An arginine, long and positively charged, stood out from a helix at the binding site of the target, an ABM domain-containing protein. Much of the remaining site was nonpolar, made up of helix faces, strand residues and a loop with two consecutive prolines. The binder was a nanobody, with residues numbered sequentially along each chain. Every structure and every effect on binding described here came from computational prediction, not from measurement.

Target sequence: MIYVVATLTIKPETRAEFIAAATACIAGTRKEPGNIAYDLHESVTDPSKMVFVEQWENAEALVPHRSTEHMKTFGRVAVQCMSAPPKIEIITPEKVDVR

Starting nanobody: QVQLQESGGGLVQAGESLRLSCAASGGTSSINTMGWFRQAPGKEREFVASIIVAVDFGYAMDFVKGRFTISRDNSKNTLYLQMNSLKPEDTAVYYCAATGRPGATDKEEEYDYWGQGTQVTVSS

Co-folded model of the target and the binder:
């Protein structure tokens, strides 16, 4: 089980277009085998910061995820909204303690 | 050590295309991000594009978006920059760069390995 944190820096004026494209991508991604959780979060203090927090069964599930039509469609919109390369962190947790 | 060698530079007319290559050798399995930077005469080196190897995600800056495409051939450990619709403003030495650091973005200090550069000259 892995977490992915993808931090994107977007042009604030593209927020509505970015969120609309991300919403469609979220819906498609949640149907993929091996996806446990997938959602977009906005920073409340920085209007340029958008963060995907994802949970996947394993890293192998990410391979077909990159090739889906919903990811390709989102990618085309996202690169136009972004003002810097994304920061993508793939995290293998030692322990998850749920309270 | 990772070693990077650029090729494919040259002199072209405005509107033409070039494809730059960067061959990586040495401990290449440790590379997480590869990128292209450029430096025009009398200017600071600037970020052009990067690709995150693990997820095969490329990003190019707005000033070249739609004209330049970054890609990678994993089987040959080779990074490419396809440069279309070249303008005189694109004249620069182009550098291939790489790092094993996770989360590298557009800052040159985040990149640990550098090629020697290849000259691209675009005449009007």
């Amino acid at each position: 089980m892995i977490y992915v944190v993808a931090t994107l820096t977007i042009k604030p004026e593209t927020r509505a277009e970015f969120i609309a494209a991300a919403t469609a991508c979220i819906a498609g991604t949640r149907k993929e085998p091996g996806n446990i959780a997938y959602d977009l979060h906005e920073s409340v203090t920085d209007p340029s910061k958008m963060v995907f927090v994802e949970q996947w069964e394993n890293a192998e599930a990410l391979v077909p995820h990159r090739s889906t039509e919903h990811m390709k469609t989102f990618g085309r919109v996202a690169v136009q909204c972004m003002s810097a390369p994304p920061k993508i962190e793939i995290i293998t947790p030692e322990k998850v303690d749920v309270r | 050590q990772v070693q990077l060698q650029e090729s494919g530079g040259g002199l072209v007319q405005a509107g033409e295309s070039l494809r730059l290559s960067c061959a990586a050798s040495g401990g290449t399995s440790s590379i997480n991000t590869m990128g292209w930077f450029r430096q025009a005469p009398g200017k600071e080196r600037e970020f052009v594009a990067s690709i995150i190897v693990a997820v095969d995600f490329g990003y190019a800056m707005d000033f070249v978006k739609g004209r330049f495409t970054i890609s990678r051939d994993n089987s040959k450990n080779t990074l490419y920059l396809q440069m279309n619709s070249l303008k005189p403003e694109d004249t620069a030495v182009y550098y291939c760069a790489a790092t094993g650091r996770p989360g590298a973005t557009d800052k040159e200090e985040e990149y640990d390995y550098w090629g020697q550069g290849t000259q691209v000259t675009v005449s009007s």

The starting design engaged the target mostly through its second binding loop, CDR2. Its Ile52 lay against target Ile88, its Phe57 against Met82 and Pro86, and its Tyr59 along the loop from Met82 to Pro85, while the backbone of its Ala54 hydrogen-bonded to the arginine, Arg66. From the binder's framework, Asp62 formed a salt bridge with target Lys11, and Lys65 hydrogen-bonded to the backbone of Val79 and Met82.

Proline in place of Gly58, in CDR2, was predicted to enhance affinity compared with the starting design. The glycine had made no lasting contact, whereas the proline ring settled against Gly75 and Val79 on a target helix. Binder Phe57 also reached target Leu8 and Phe74, and binder Asp56 met Arg66, although Tyr59 lost its hydrogen bonds to the target backbone. Proline probably helped by both covering nonpolar surface and stiffening the loop. This variant became the running best.

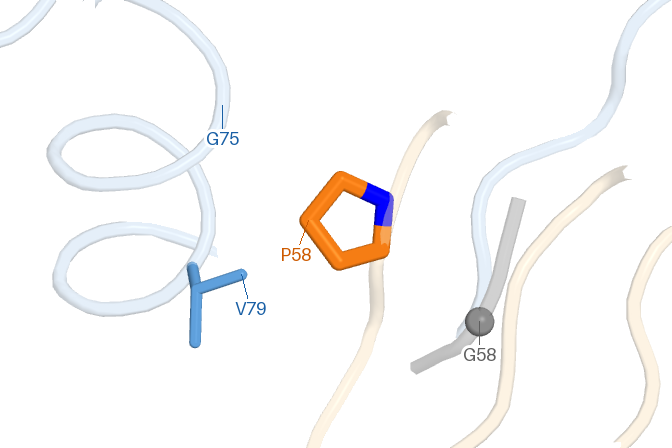
Proline in place of Gly58 near target Gly75 and Val79, with the old side chain in gray, the new one in orange and target residues in blue. Throughout, dashed lines are the polar contacts of just the one model drawn; the text counts only contacts that most of the models share.

Once isoleucine in place of Val55 and leucine in place of Asp106 were introduced, the nanobody became a far weaker predicted binder. Val55, in CDR2, had rested on target Ile88, and Asp106, in CDR3, on Pro85. Greasier side chains might seem suited to such partners, but the variant could not be placed reliably on the target, and neither mutation could be blamed individually.

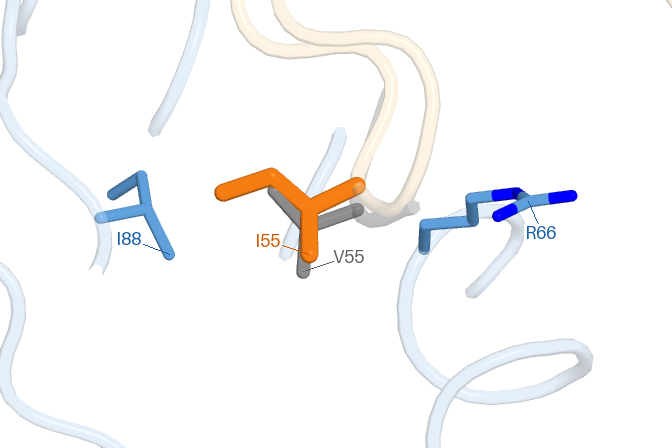
Isoleucine in place of Val55, with target Arg66 and Ile88.

Relative to the running best, isoleucine in place of Ala104 with tyrosine in place of Thr105 greatly weakened the modelled association. In CDR3, the alanine had lain against target Pro85 and Pro86, and the threonine had only grazed Pro85. No dependable binding arrangement emerged. Both replacements were bulkier, so crowding beside the prolines was one possible cause.

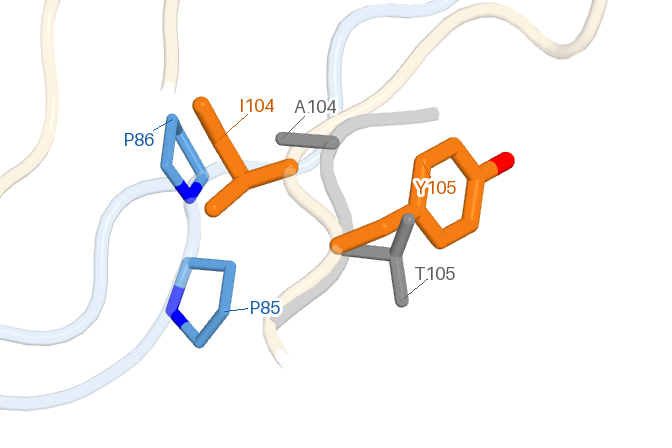
Isoleucine in place of Ala104 and tyrosine in place of Thr105, overlaid on the earlier design's pose beside target Pro85 and Pro86.

Proline in place of Ile52 probably left the binder holding the target about as tightly, according to the prediction. The ring kept the isoleucine's contact with target Ile88 and added Pro86. Binder Asn32 and Tyr59 gained hydrogen bonds to the target backbone, but Asp56 left Arg66 and Phe57 left Met82. Gains and losses apparently balanced, and Ile52 stayed for the time being.

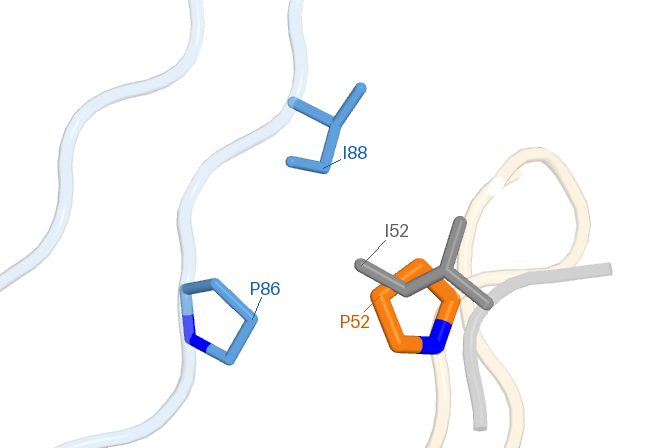
Proline in place of Ile52, with target Pro86 and Ile88.

In the variant with glutamate in place of Ala54 and methionine in place of Pro58, the binder's computed hold was far weaker. The alanine had sat at the fringe of target Arg66 and Ile90, and the proline on Gly75 and Val79. Although glutamate could in principle pair with the arginine, no credible complex was obtained. Either the added bulk and charge or the loss of the ring could have been responsible.

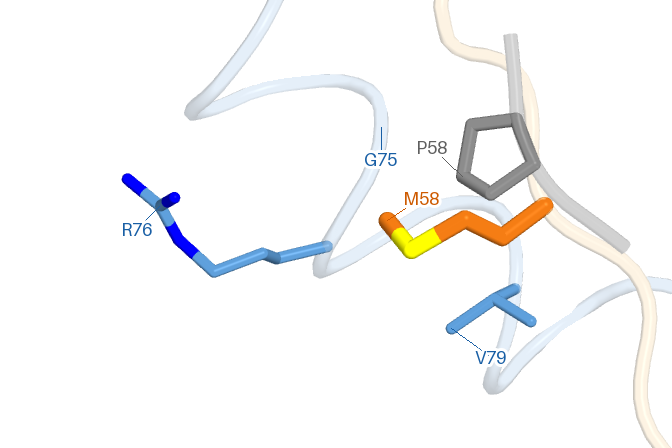
Methionine in place of Pro58, with target Gly75, Arg76 and Val79.

Tyrosine in place of Pro58 made predicted binding weaker. The tyrosine still touched target Val79 but no longer Gly75. A glycine leaves a shallow patch on a helix face, and the compact proline presumably fitted there better than a large aromatic ring, while also restraining the binder's backbone. Pro58 was retained.

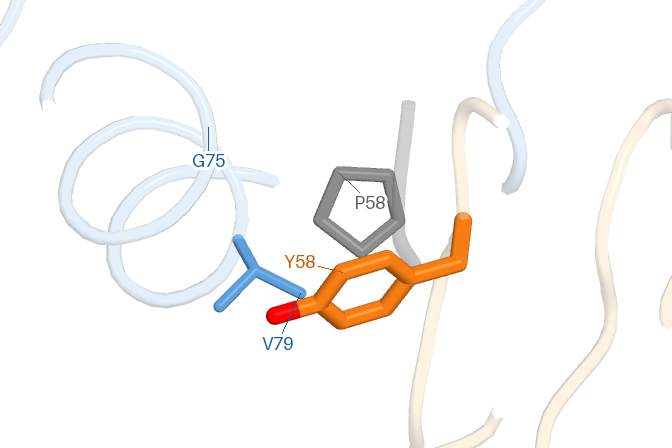
Tyrosine in place of Pro58, with target Gly75 and Val79.

Asparagine in place of Tyr59, compared with the running best, was predicted to reduce affinity sharply. The tyrosine had spread across target Met82, Ala84, Pro85 and Pro86, and without it the binder's position became uncertain. A short, polar amide was probably unable to replace the whole tyrosine side chain against this largely nonpolar loop.

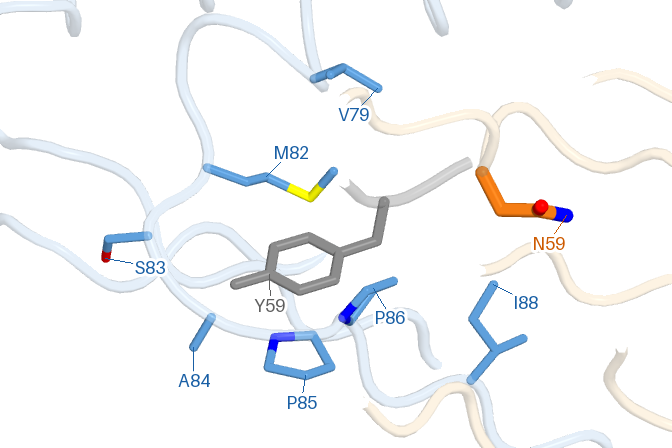
Asparagine in place of Tyr59, overlaid on the earlier design's pose near target Val79, Met82 to Pro86, and Ile88.

With leucine in place of Thr105, the nanobody became a much weaker binder in the model and had no well-defined position on the target. The threonine had only brushed target Pro85, so lost contact hardly explained the result. Since tyrosine here had also been part of a much poorer variant, the position may have needed a small, polar residue, perhaps to maintain the shape of CDR3.

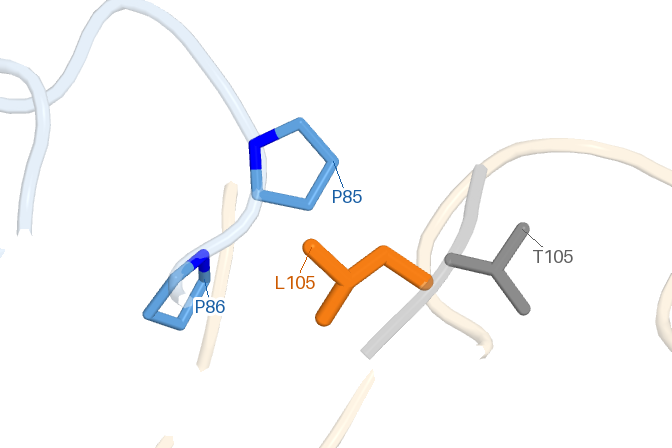
Leucine in place of Thr105, overlaid on the earlier design's pose beside target Pro85 and Pro86.

Relative to the running best, valine in place of Ile52 with methionine in place of Phe57 strengthened the predicted association. Valine kept the contact with target Ile88. Methionine held on to Phe74 and Pro86 but gave up the phenylalanine's contacts with Leu8, Met82 and Ile88, and binder Asp62 lost its salt bridge to Lys11. Fewer contacts did not explain a gain, though slimmer nonpolar side chains may have fitted more comfortably. Both mutations were carried forward, their separate contributions unknown.

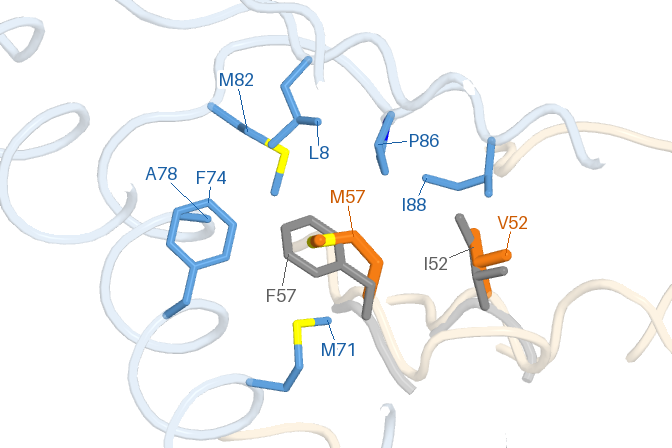
Methionine in place of Phe57 and valine in place of Ile52, with target residues including Leu8, Phe74, Met82, Pro86 and Ile88.

Leucine in place of Gly100 probably left the nanobody binding more tightly, by the model's estimate. Neither residue at this CDR3 position made steady contact with the target. Elsewhere, binder Ala54 lost its backbone hydrogen bond to Arg66 and binder Lys65 its packing on Val79. Any benefit was presumably indirect, perhaps from a less flexible CDR3. Leu100 joined the running best.

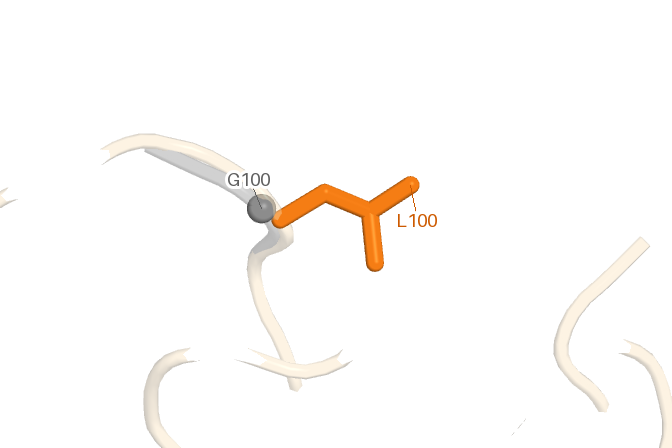
Leucine in place of Gly100, with no target residue near enough to be shown.

In the variant with glutamate in place of Val53, the computed hold on the target was far weaker. This CDR2 residue hydrogen-bonded to target Arg66 through its backbone both before and after, but binder Asn74, in the framework, lost its own bond to the arginine. The new negative charge formed no salt bridge. The branched, nonpolar valine may have supported the loop in a way that glutamate could not.

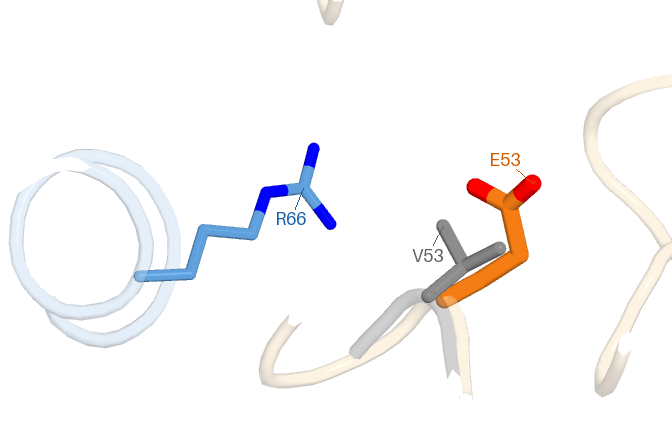
Glutamate in place of Val53, with target Arg66.

Aspartate in place of Ala54, together with glutamine in place of Pro58, made predicted binding far weaker, and no trustworthy complex emerged. The alanine had lightly touched target Leu62, Arg66 and Ile90, a partly greasy setting for a carboxylate, while the proline had covered Gly75 and Val79. As before, an acid at 54 arrived along with loss of the proline, so their effects could not be separated.

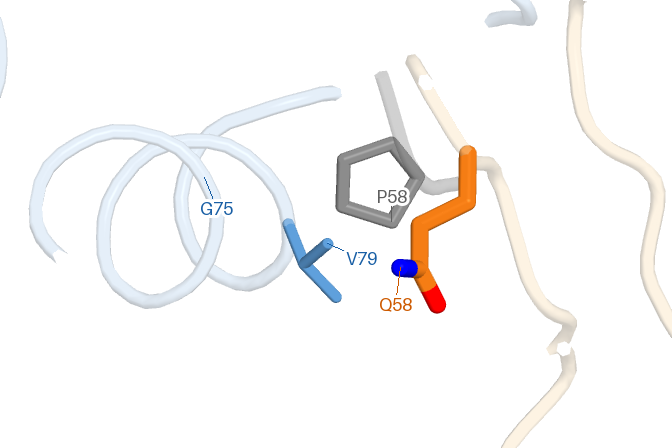
Glutamine in place of Pro58, with target Gly75 and Val79.

Phenylalanine in place of Tyr59 with serine in place of Asp106, compared with the running best, was predicted to reduce affinity greatly. Phenylalanine still covered target Met82 to Pro85 but missed Pro86, and serine only skimmed Pro85, where aspartate had packed. The backbone bond to Arg66 shifted from binder Val53 to Ala54, while Asp56 left Arg66 and Met57 left target Phe74. Small chemical changes thus appeared to unsettle much of CDR2.

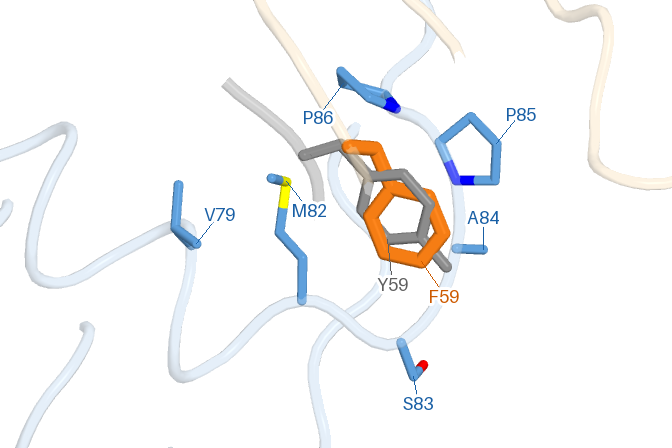
Phenylalanine in place of Tyr59, with target Val79 and Met82 to Pro86.

Once aspartate in place of Asn32 and asparagine in place of Glu110 were introduced, the nanobody became a tighter predicted binder. Neither position, in CDR1 and CDR3 respectively, was in steady contact with the target before or after. Binder Met57 gained contact with Ile88, and binder Ala104 lost Pro86. Moving a negative charge may have adjusted the loops, but the contacts offered no clear explanation. The pair entered the running best together.

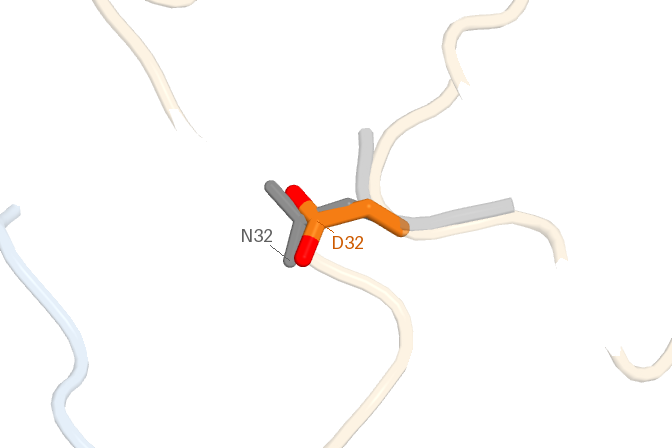
Aspartate in place of Asn32, with no target residue within drawing range.

Relative to this updated running best, glutamate in place of Val53 greatly weakened the modelled association. Again the backbone bond to target Arg66 survived while the bond from binder Asn74 disappeared, and this time Met57 also lost target Ile88. The repeat showed that a nearby arginine was not enough to make an acid useful.

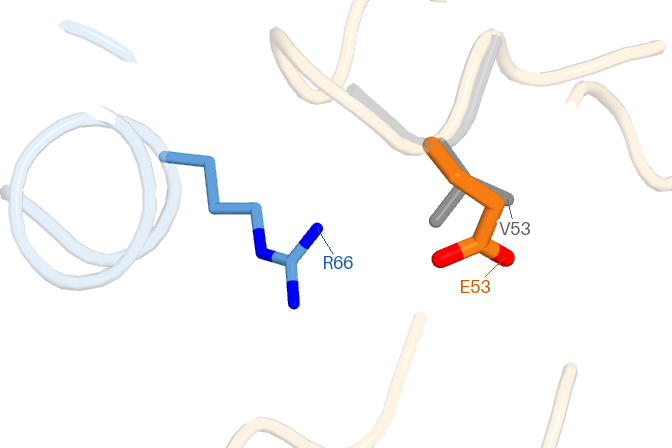
Glutamate in place of Val53, beside target Arg66.

Isoleucine in place of Val55 with arginine in place of Tyr59 probably left the nanobody binding far less tightly, with no reliable placement in the prediction. Valine had touched target Ile88, and tyrosine the whole stretch from Met82 to Pro86. A flexible, charged arginine seemed a poor match for that loop, but isoleucine at 55 had never been tried alone and might also have contributed.

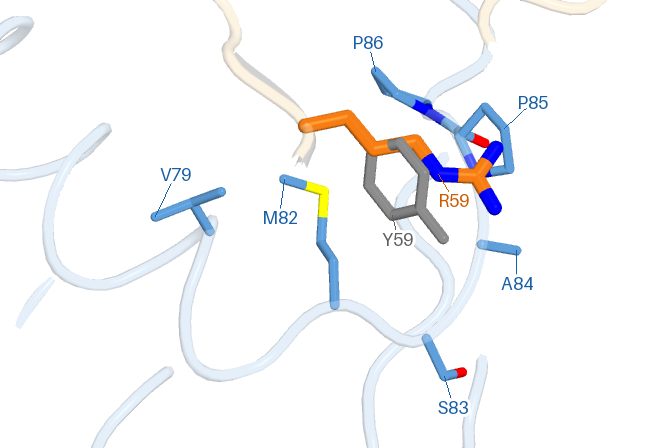
Arginine in place of Tyr59, overlaid on the earlier design's pose near target Val79 and Met82 to Pro86.

In the variant with asparagine in place of Asp56, the predicted hold was essentially unchanged. The amide still lay against target Arg66 and added a hydrogen bond to its backbone. Binder Val53 and Asn74 lost their bonds to the arginine, Asn74 bonded to target Ser67 instead, and binder Arg72 no longer sat close to the like charge of Arg66. This polar network could apparently rearrange at little cost, so losing the Asn74 bond probably did not by itself explain the glutamate results. Asp56 was kept.

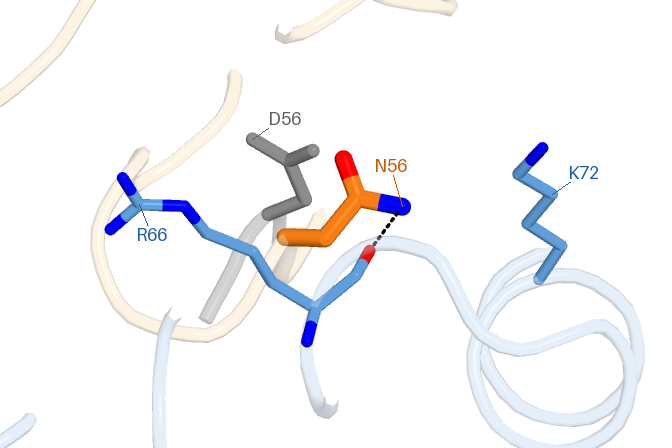
Asparagine in place of Asp56, with target Arg66 and Lys72.

Phenylalanine in place of Tyr59, on its own, made predicted binding far weaker. Tyrosine had covered target Met82 to Pro86, whereas the variant could not be positioned with any certainty. Only a hydroxyl had been removed, so an aromatic ring alone was apparently insufficient. Because Tyr59 made no steady hydrogen bond to the target in the running best, the contacts left the hydroxyl's role unexplained.

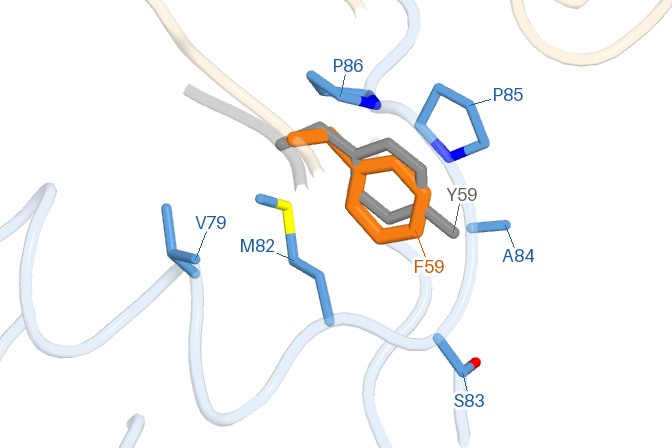
Phenylalanine in place of Tyr59, near target Val79 and the loop from Met82 to Pro86.

The best design overall carried Asp32, Val52, Met57, Pro58, Leu100 and Asn110. It was predicted to bind far better than the starting nanobody, and its interface was modelled with confidence.

Final nanobody: QVQLQESGGGLVQAGESLRLSCAASGGTSSIDTMGWFRQAPGKEREFVASIVVAVDMPYAMDFVKGRFTISRDNSKNTLYLQMNSLKPEDTAVYYCAATLRPGATDKEENYDYWGQGTQVTVSS

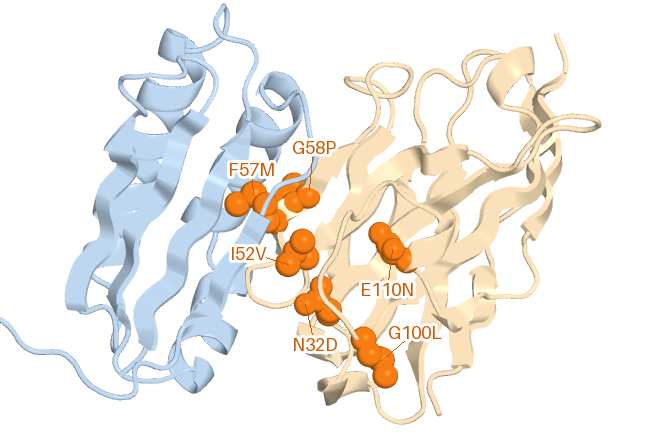
The whole final complex, with the target in pale blue, the binder in pale orange and side chains that differ from the start as orange spheres.

The predictions favored a binder whose CDR2 carried the interface with closely fitted, mostly nonpolar side chains. They called for tyrosine at 59 along target Met82 to Pro86, proline at 58 against Gly75, and a hydrophobic residue at 57, where methionine finally touched Leu8, Phe74, Pro86 and Ile88. Compact nonpolar residues at 52 and 55 covered Ile88. Target Arg66 was met by the backbone of binder Val53, by Asn74, and by either aspartate or asparagine at 56. Binder Lys65 bonded to the backbone of Val79 and Met82, and binder Asp106 rested on Pro85. Away from the contact surface, the predictions also favored leucine at 100 and the pairing of Asp32 with Asn110.

They disfavored every replacement tried for Tyr59 or Pro58, glutamate at 53, and larger side chains at 105. Acids at 54, isoleucine at 55 or 104, and replacements for Asp106 appeared only in poorly faring pairs, and so remained suspect without being individually ruled out.